Student: Which surface of the target, an ArnR1-like winged helix-turn-helix domain-containing protein from Thermoplasmata, does this 83-residue minibinder cover?

Target: MKNRRTQYEIYWEILTLCKNPKSYTKIINHCNLNSKIGTPYLSFLLEKKYLILLEDKTGSQYQTTEDAHVFLSLFSKMYKELFNKYASSK

Starting binder: STSLHRFALGMILSLINKIRRMTRKLAKKAGDSPEGQKKVEELKGVARRIVALMKQAAALMLPKIKKKAEKAIREFEEFLDAV

A model of the two together, with the target as the first chain:
Amino acid sequence: MKNRRTQYEIYWEILTLCKNPKSYTKIINHCNLNSKIGTPYLSFLLEKKYLILLEDKTGSQYQTTEDAHVFLSLFSKMYKELFNKYASSK
Amino acid sequence: STSLHRFALGMILSLINKIRRMTRKLAKKAGDSPEGQKKVEELKGVARRIVALMKQAAALMLPKIKKKAEKAIREFEEFLDAV
Repeated sequence: MKNRRTQYEIYWEILTLCKNPKSYTKIINHCNLNSKIGTPYLSFLLEKKYLILLEDKTGSQYQTTEDAHVFLSLFSKMYKELFNKYASSK
Repeated sequence: STSLHRFALGMILSLINKIRRMTRKLAKKAGDSPEGQKKVEELKGVARRIVALMKQAAALMLPKIKKKAEKAIREFEEFLDAV
């Protein structure tokens, strides 16, 4: 298997990481993305208001919205159940 | 919002499909093997714990989206019982 994440898995990783505010560069690096792939994902999440853009004196940061947190908590538990036990058996 | 709940439904459906594929492959490989059947039962146990979490997520959804999630979860439970 070529280690392809589904579109939803990538969205989940970004939203989970950004529970605390993160810069674009940190998101791209931590989620193993590049700007050609990462920018459309971030734009979609901003458009749907699953992320917000926080401006401070040092630049912009992305933060997952409060409304998304309960679903993210549940989905994180679901993926932990599955991937912790069966991650290597794909 | 409606948009968020539709996204959550999409995540549930995607995960159900992924687990269905994993379970079918594992069951086919298992055949009559006791070791293989033990692995199938372990995956079904994991899947049922995930179903419980999916039901919690569905309970937070708007009525139309909740009904779609509950239908998909019910069908997934039937699959797990049959495999």

Tutor: Its first two helices cover a largely hydrophobic face that includes the target's Y8, W12, Y50 and the helical stretch from D67 to Y86. All structures and binding effects here are computed, not measured. Each mutant of the binder is compared with the reference, the best design so far.

Student: Binder L15 touches target M78 and Y79, and I19 touches target L82. How does L15M+I19V affect recognition?

Tutor: Predicted recognition looks essentially the same. Both replacements keep those partners, probably because they remain hydrophobic. The starting design stays the reference.

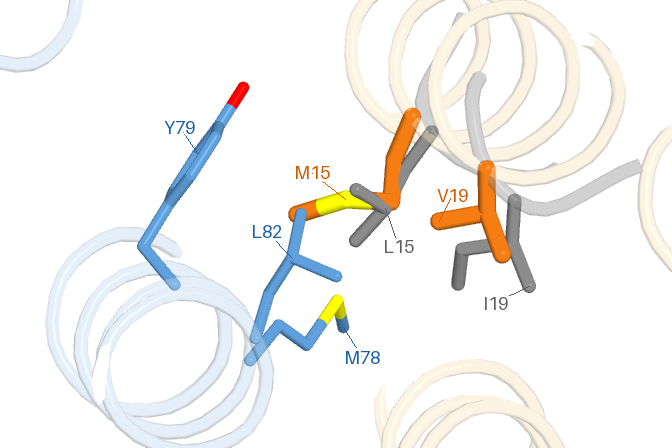
L15M+I19V beside target M78, Y79 and L82, with old side chains in gray, new ones in orange and target residues in blue. The close-ups each come from a single predicted structure, whose polar contacts are dashed; a bond that most other predictions lack is treated as absent in the text.

Student: Will L15Y+V46Y let the binder engage more strongly? Besides L15's contacts, V46 meets target E81 and K85.

Tutor: No, about as strongly, by prediction. The tyrosine at 15 adds target L82, the one at 46 trades E81 for Y86, and binder S3 loses a hydrogen bond to target Y50. Larger rings seem to fit without net benefit.

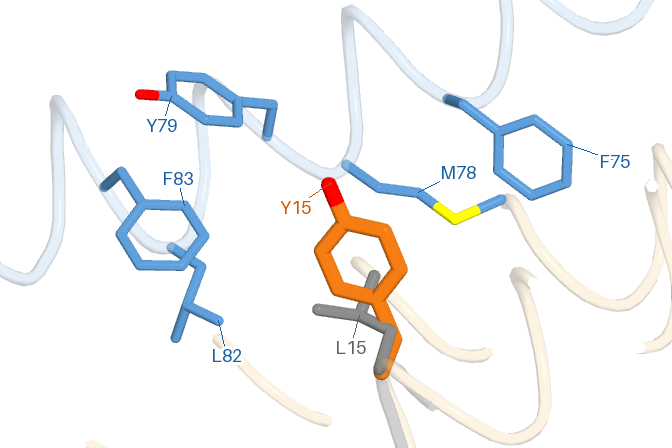
L15Y beside target F75, M78, Y79, L82 and F83.

Student: L4 rests against target Y50, D67, A68 and F71, A8 against F71 and F75, and L43 against Y86. Does L4S+A8F+L43M weaken or strengthen the association?

Tutor: Neither, in the model. Serine keeps only target Y50, phenylalanine keeps alanine's partners, and methionine finds no lasting contact. S3 again loses a hydrogen bond. Gains and losses might cancel.

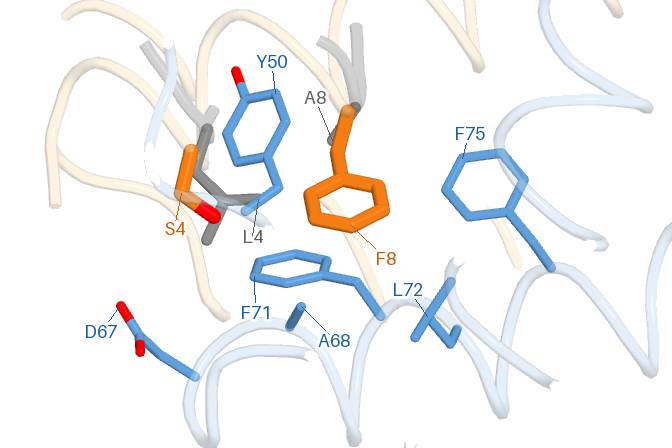
L4S+A8F beside target Y50, D67, A68, F71, L72 and F75.

Student: Would L4A+A8G, trimming two of those same residues, compromise the hold?

Tutor: Unlikely; the predicted hold stays the same. Alanine only grazes target Y50, glycine has no steady partner, and binder L60 leaves target F71. The contacts don't explain this tolerance, but L4's bulk appears dispensable here.

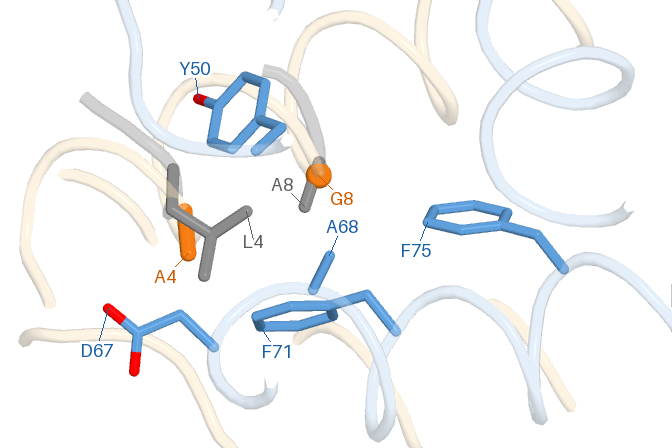
L4A+A8G beside target Y50, D67, A68, F71 and F75.

Student: S3 hydrogen-bonds to target Y50, I12 touches F75, and I19 touches L82. Does S3F+I12R+I19A do anything to binding?

Tutor: Yes, it greatly weakens predicted binding, leaving no reliable bound structure to inspect. A charge against target F75 may be costly, but the other mutations could contribute.

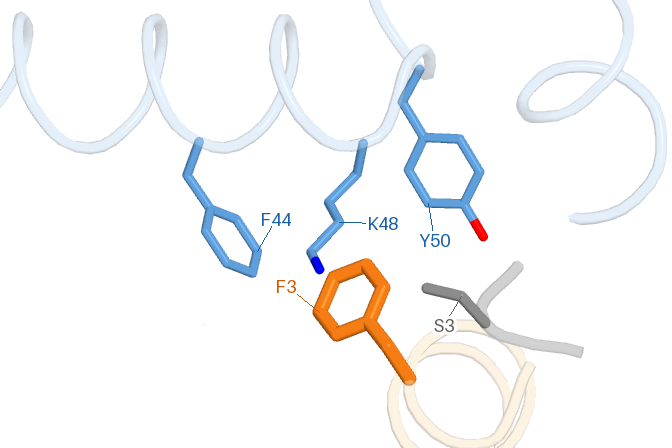
S3F beside target F44, K48 and Y50.

Student: How does L4I+K18E+L60D affect recognition? L4 sits by target Y50, K18 forms a salt bridge with E9, and L60 covers V70 and F71.

Tutor: Predicted recognition suffers. Isoleucine retains target Y50 and F71, and glutamate pairs with target K2 instead. Aspartate makes no steady contact, binder M61 leaves F71, and S3 loses a hydrogen bond. Acids may suit neither E9's neighborhood nor the hydrophobic patch.

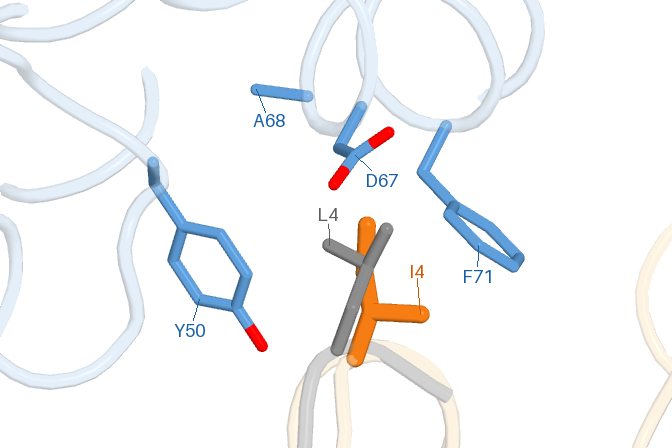
L4I beside target Y50, D67, A68 and F71.

Student: H5 touches target F71, and L43 touches Y86. Will H5V+L43A give stronger engagement?

Tutor: No, it is expected to be about as strong. Valine keeps F71, alanine loses Y86, and binder K18 picks up target L82. Neither original side chain seems essential in this reference.

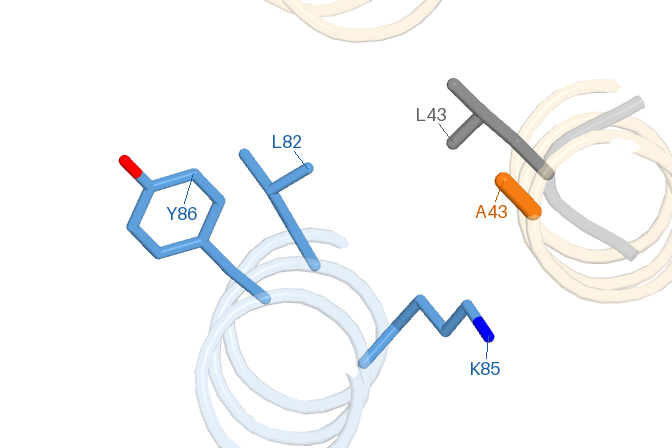
L43A beside target L82, K85 and Y86.

Student: G10 grazes target Y8, S14 lies against it, and E42 brushes K85. Does G10A+S14D+E42K weaken or strengthen the association?

Tutor: It strengthens the predicted association greatly, and this mutant becomes the reference. A10 settles against target Y8. D14 touches Y8 and hydrogen-bonds to target T6, despite the like charge of E9 nearby. K42 has no steady partner. Alanine may also stabilize the helix, though the credit can't be divided.

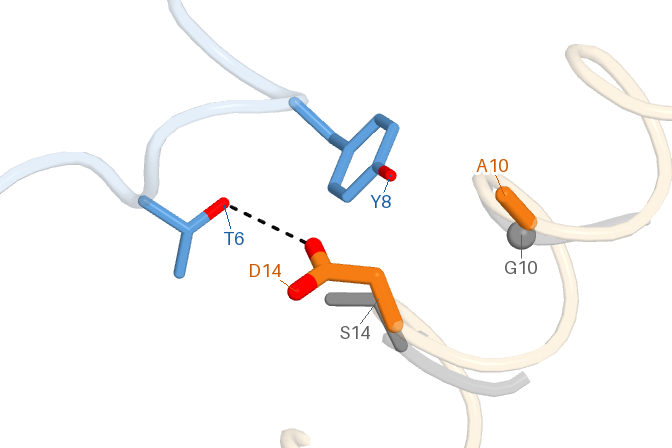
S14D+G10A beside target T6 and Y8.

Student: In this reference, A8 touches target F71, while K42 is free of the target. Would A8I+K42L compromise the hold?

Tutor: Unlikely; the predicted hold tightens, and both mutations carry forward into a new reference. I8 still meets F71, and L42 just brushes target Y86. Added hydrophobic surface may help, although the contacts change too little to say much.

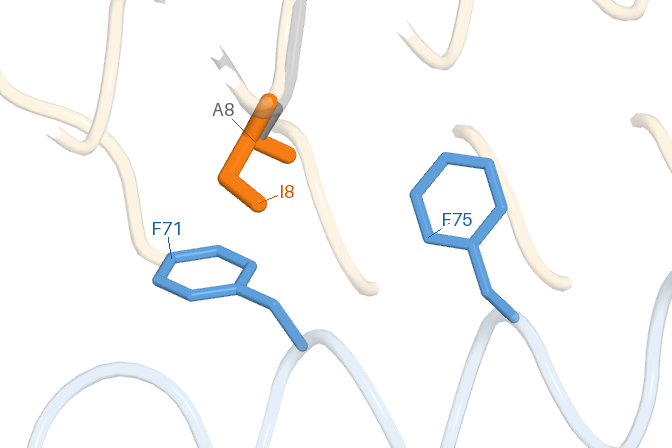
A8I beside target F71 and F75.

Student: F7 now nestles among target Y8, Y11, F44 and Y50, D14 bonds to T6, and L43 contacts Y86, including through a backbone hydrogen bond. Does F7L+D14N+L43M change binding?

Tutor: Yes, predicted binding is much weaker. Leucine loses target F44, methionine loses Y86, and binder K18 stops resting against target E9. Asparagine keeps the T6 bond, and I8 gains target F75. Since L43M appeared in a neutral mutant earlier, I suspect the lost ring or charge, though the reference has changed.

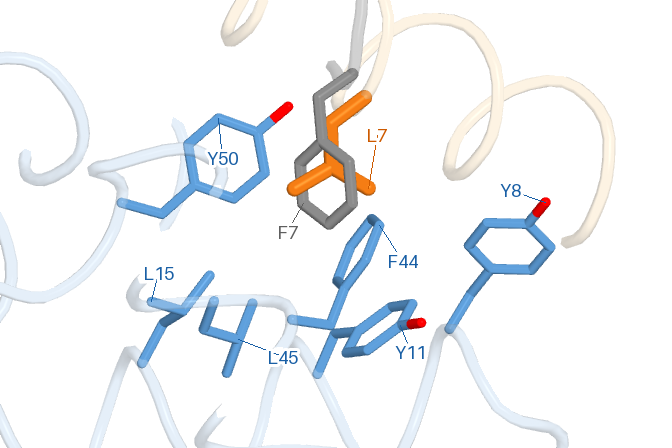
F7L beside target Y8, Y11, L15, F44, L45 and Y50.

Student: I8 touches target F71, and A10 touches Y8. What does reverting them, with I8A+A10G, do to recognition?

Tutor: Predicted recognition suffers badly. Alanine reaches target F71 and F75, but glycine scarcely meets Y8. With D14 and L42 retained, the reverted pair evidently matters, perhaps through snug packing and helix stability.

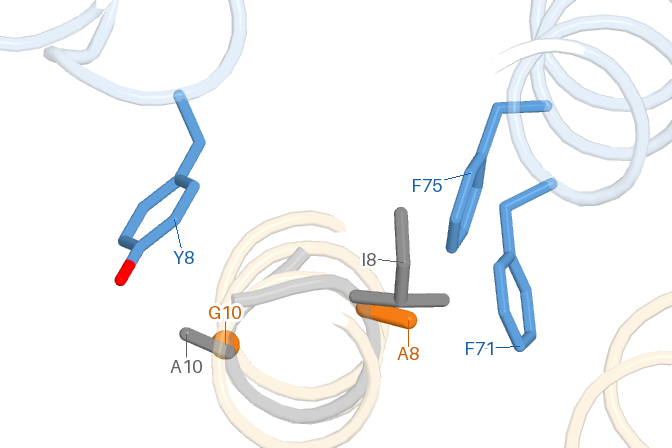
I8A+A10G beside target Y8, F71 and F75.

Student: Will I12N+I50Y give stronger engagement? I12 touches target F75, and I50 lies among M78, E81 and L82.

Tutor: No, far weaker engagement is predicted, with no trustworthy placement of the binder. Asparagine may be too polar for F75, or tyrosine a poor fit for isoleucine's space.

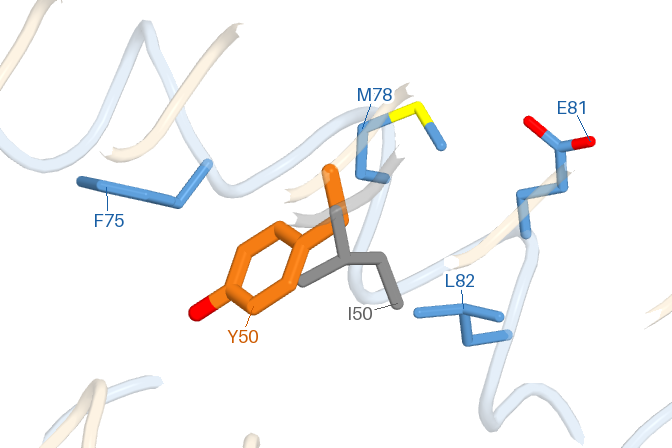
I50Y beside target F75, M78, E81 and L82.

Student: F7 occupies its aromatic pocket, and R49 forms a salt bridge with target E81. Does F7Y+R49P weaken or strengthen the association?

Tutor: It weakens it sharply in the prediction, and the bound arrangement becomes uncertain. Proline cannot make that bridge and probably disrupts the second helix, so tyrosine can't be judged separately.

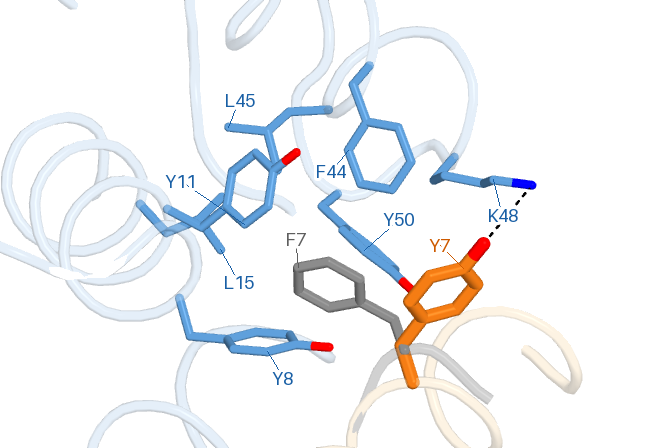
F7Y beside target Y8, Y11, L15, F44, L45, K48 and Y50.

Student: Would F7L+L26Y+I50R compromise the hold? F7 and I50 have the contacts we discussed, while L26 has no steady target partner.

Tutor: Yes, severely, according to the model, which finds no convincing complex. Removing the ring while putting a charge beside target M78 and L82 could damage both ends of the interface.

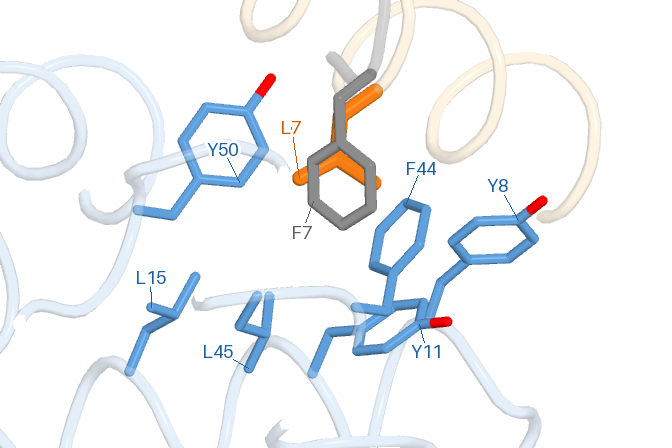
F7L beside target Y8, Y11, L15, F44, L45 and Y50.

Student: L43 contacts target Y86, and L53 touches K77 and M78. Does L43V+L53M do anything to binding?

Tutor: Yes, it weakens predicted binding greatly. Valine loses Y86, while methionine adds target E81. Farther away, S3 loses its bonds to target Y50, L4 trades D67 for V70, and F7 and M11 gain F71. The binder may have shifted; losing Y86 was tolerated earlier, so that alone is a doubtful explanation.

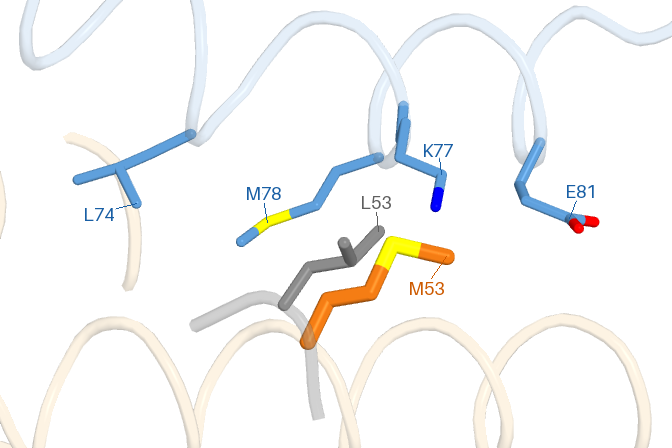
L53M beside target L74, K77, M78 and E81.

Student: S3 bonds to target Y50, and A10 touches Y8. How does S3Y+A10F affect recognition?

Tutor: Predicted recognition suffers heavily. Tyrosine keeps only the backbone bond, and phenylalanine still meets target Y8. Some neutral mutants also lost an S3 bond, so crowding by either ring seems likelier.

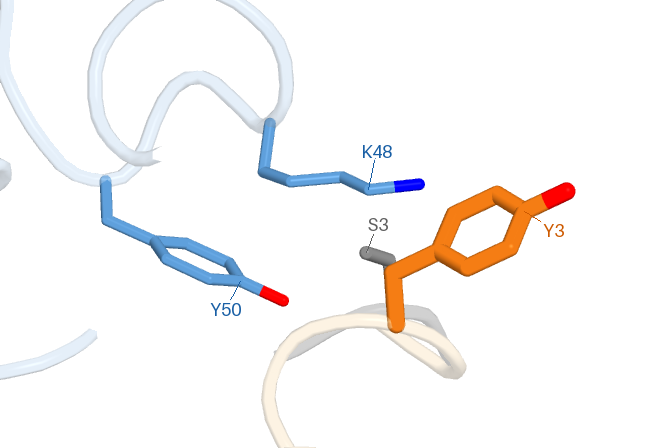
S3Y beside target K48 and Y50.

Student: M11 lies against target Y8, W12 and F75, D14 bonds to T6, and I50 sits by M78 and L82. Will M11F+D14Y+I50M give stronger engagement?

Tutor: No, much weaker engagement is expected, and no dependable bound structure emerges. The rigid rings may not fit, and methionine may not reproduce isoleucine's branched shape.

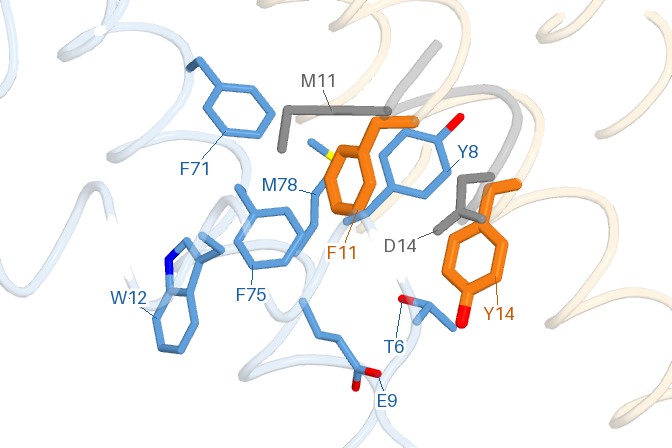
M11F+D14Y beside target T6, Y8, E9, W12, F71, F75 and M78.

Student: A10 touches target Y8, I12 touches F75, and L13 has no steady partner. Does A10G+I12T+L13K weaken or strengthen the association?

Tutor: It weakens the predicted association. Glycine only grazes Y8, threonine loses F75, and lysine stays unengaged. Neighboring contacts rearrange, and S3 loses a hydrogen bond. Thinner hydrophobic packing is a plausible cause.

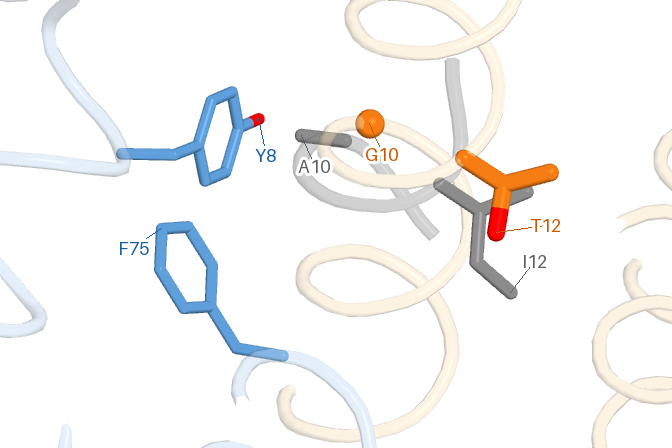
A10G+I12T beside target Y8 and F75.

Student: Which design comes out best overall?

Tutor: The one carrying A8I+G10A+S14D+E42L, predicted to bind far better than the start, with a confidently modelled interface.

Final binder: STSLHRFILAMILDLINKIRRMTRKLAKKAGDSPEGQKKVELLKGVARRIVALMKQAAALMLPKIKKKAEKAIREFEEFLDAV

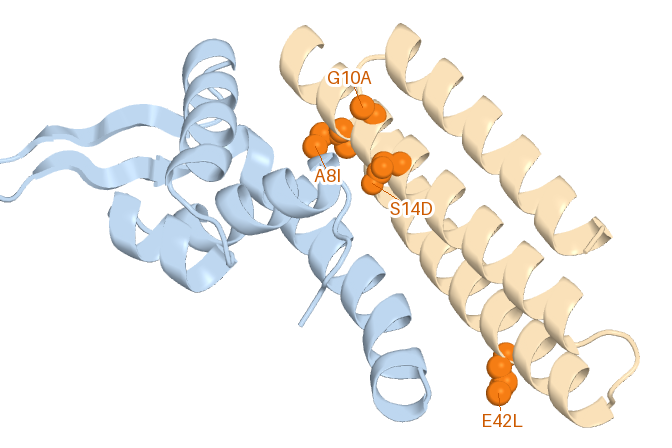
The whole final complex, with the target pale blue, the binder pale orange and side chains that differ from the start as orange spheres.

Student: So what does this target want from a binder?

Tutor: The predictions favor a hydrophobic first helix fitted to the target's aromatic residues: F7 among target Y8, Y11, F44 and Y50, I8 on F71, a small A10 on Y8, M11 by W12, and I12 on F75. On the second helix, they favor I50 and L53 around target M78, and L60 over V70 and F71. At the edges, they favor S3, D14, K18 and R49 pairing with target Y50, T6, E9 and E81, respectively.

Binder positions 4, 5, 15 and 46 look more forgiving, at least in the starting design. The predictions argue against glycine at 10, polar residues at 12, acids at 18 and 60, proline at 49, replacing F7 or I50, and rings at 3, 10, 11 or 14. Because mutations always came in combination, each single-position preference remains an inference.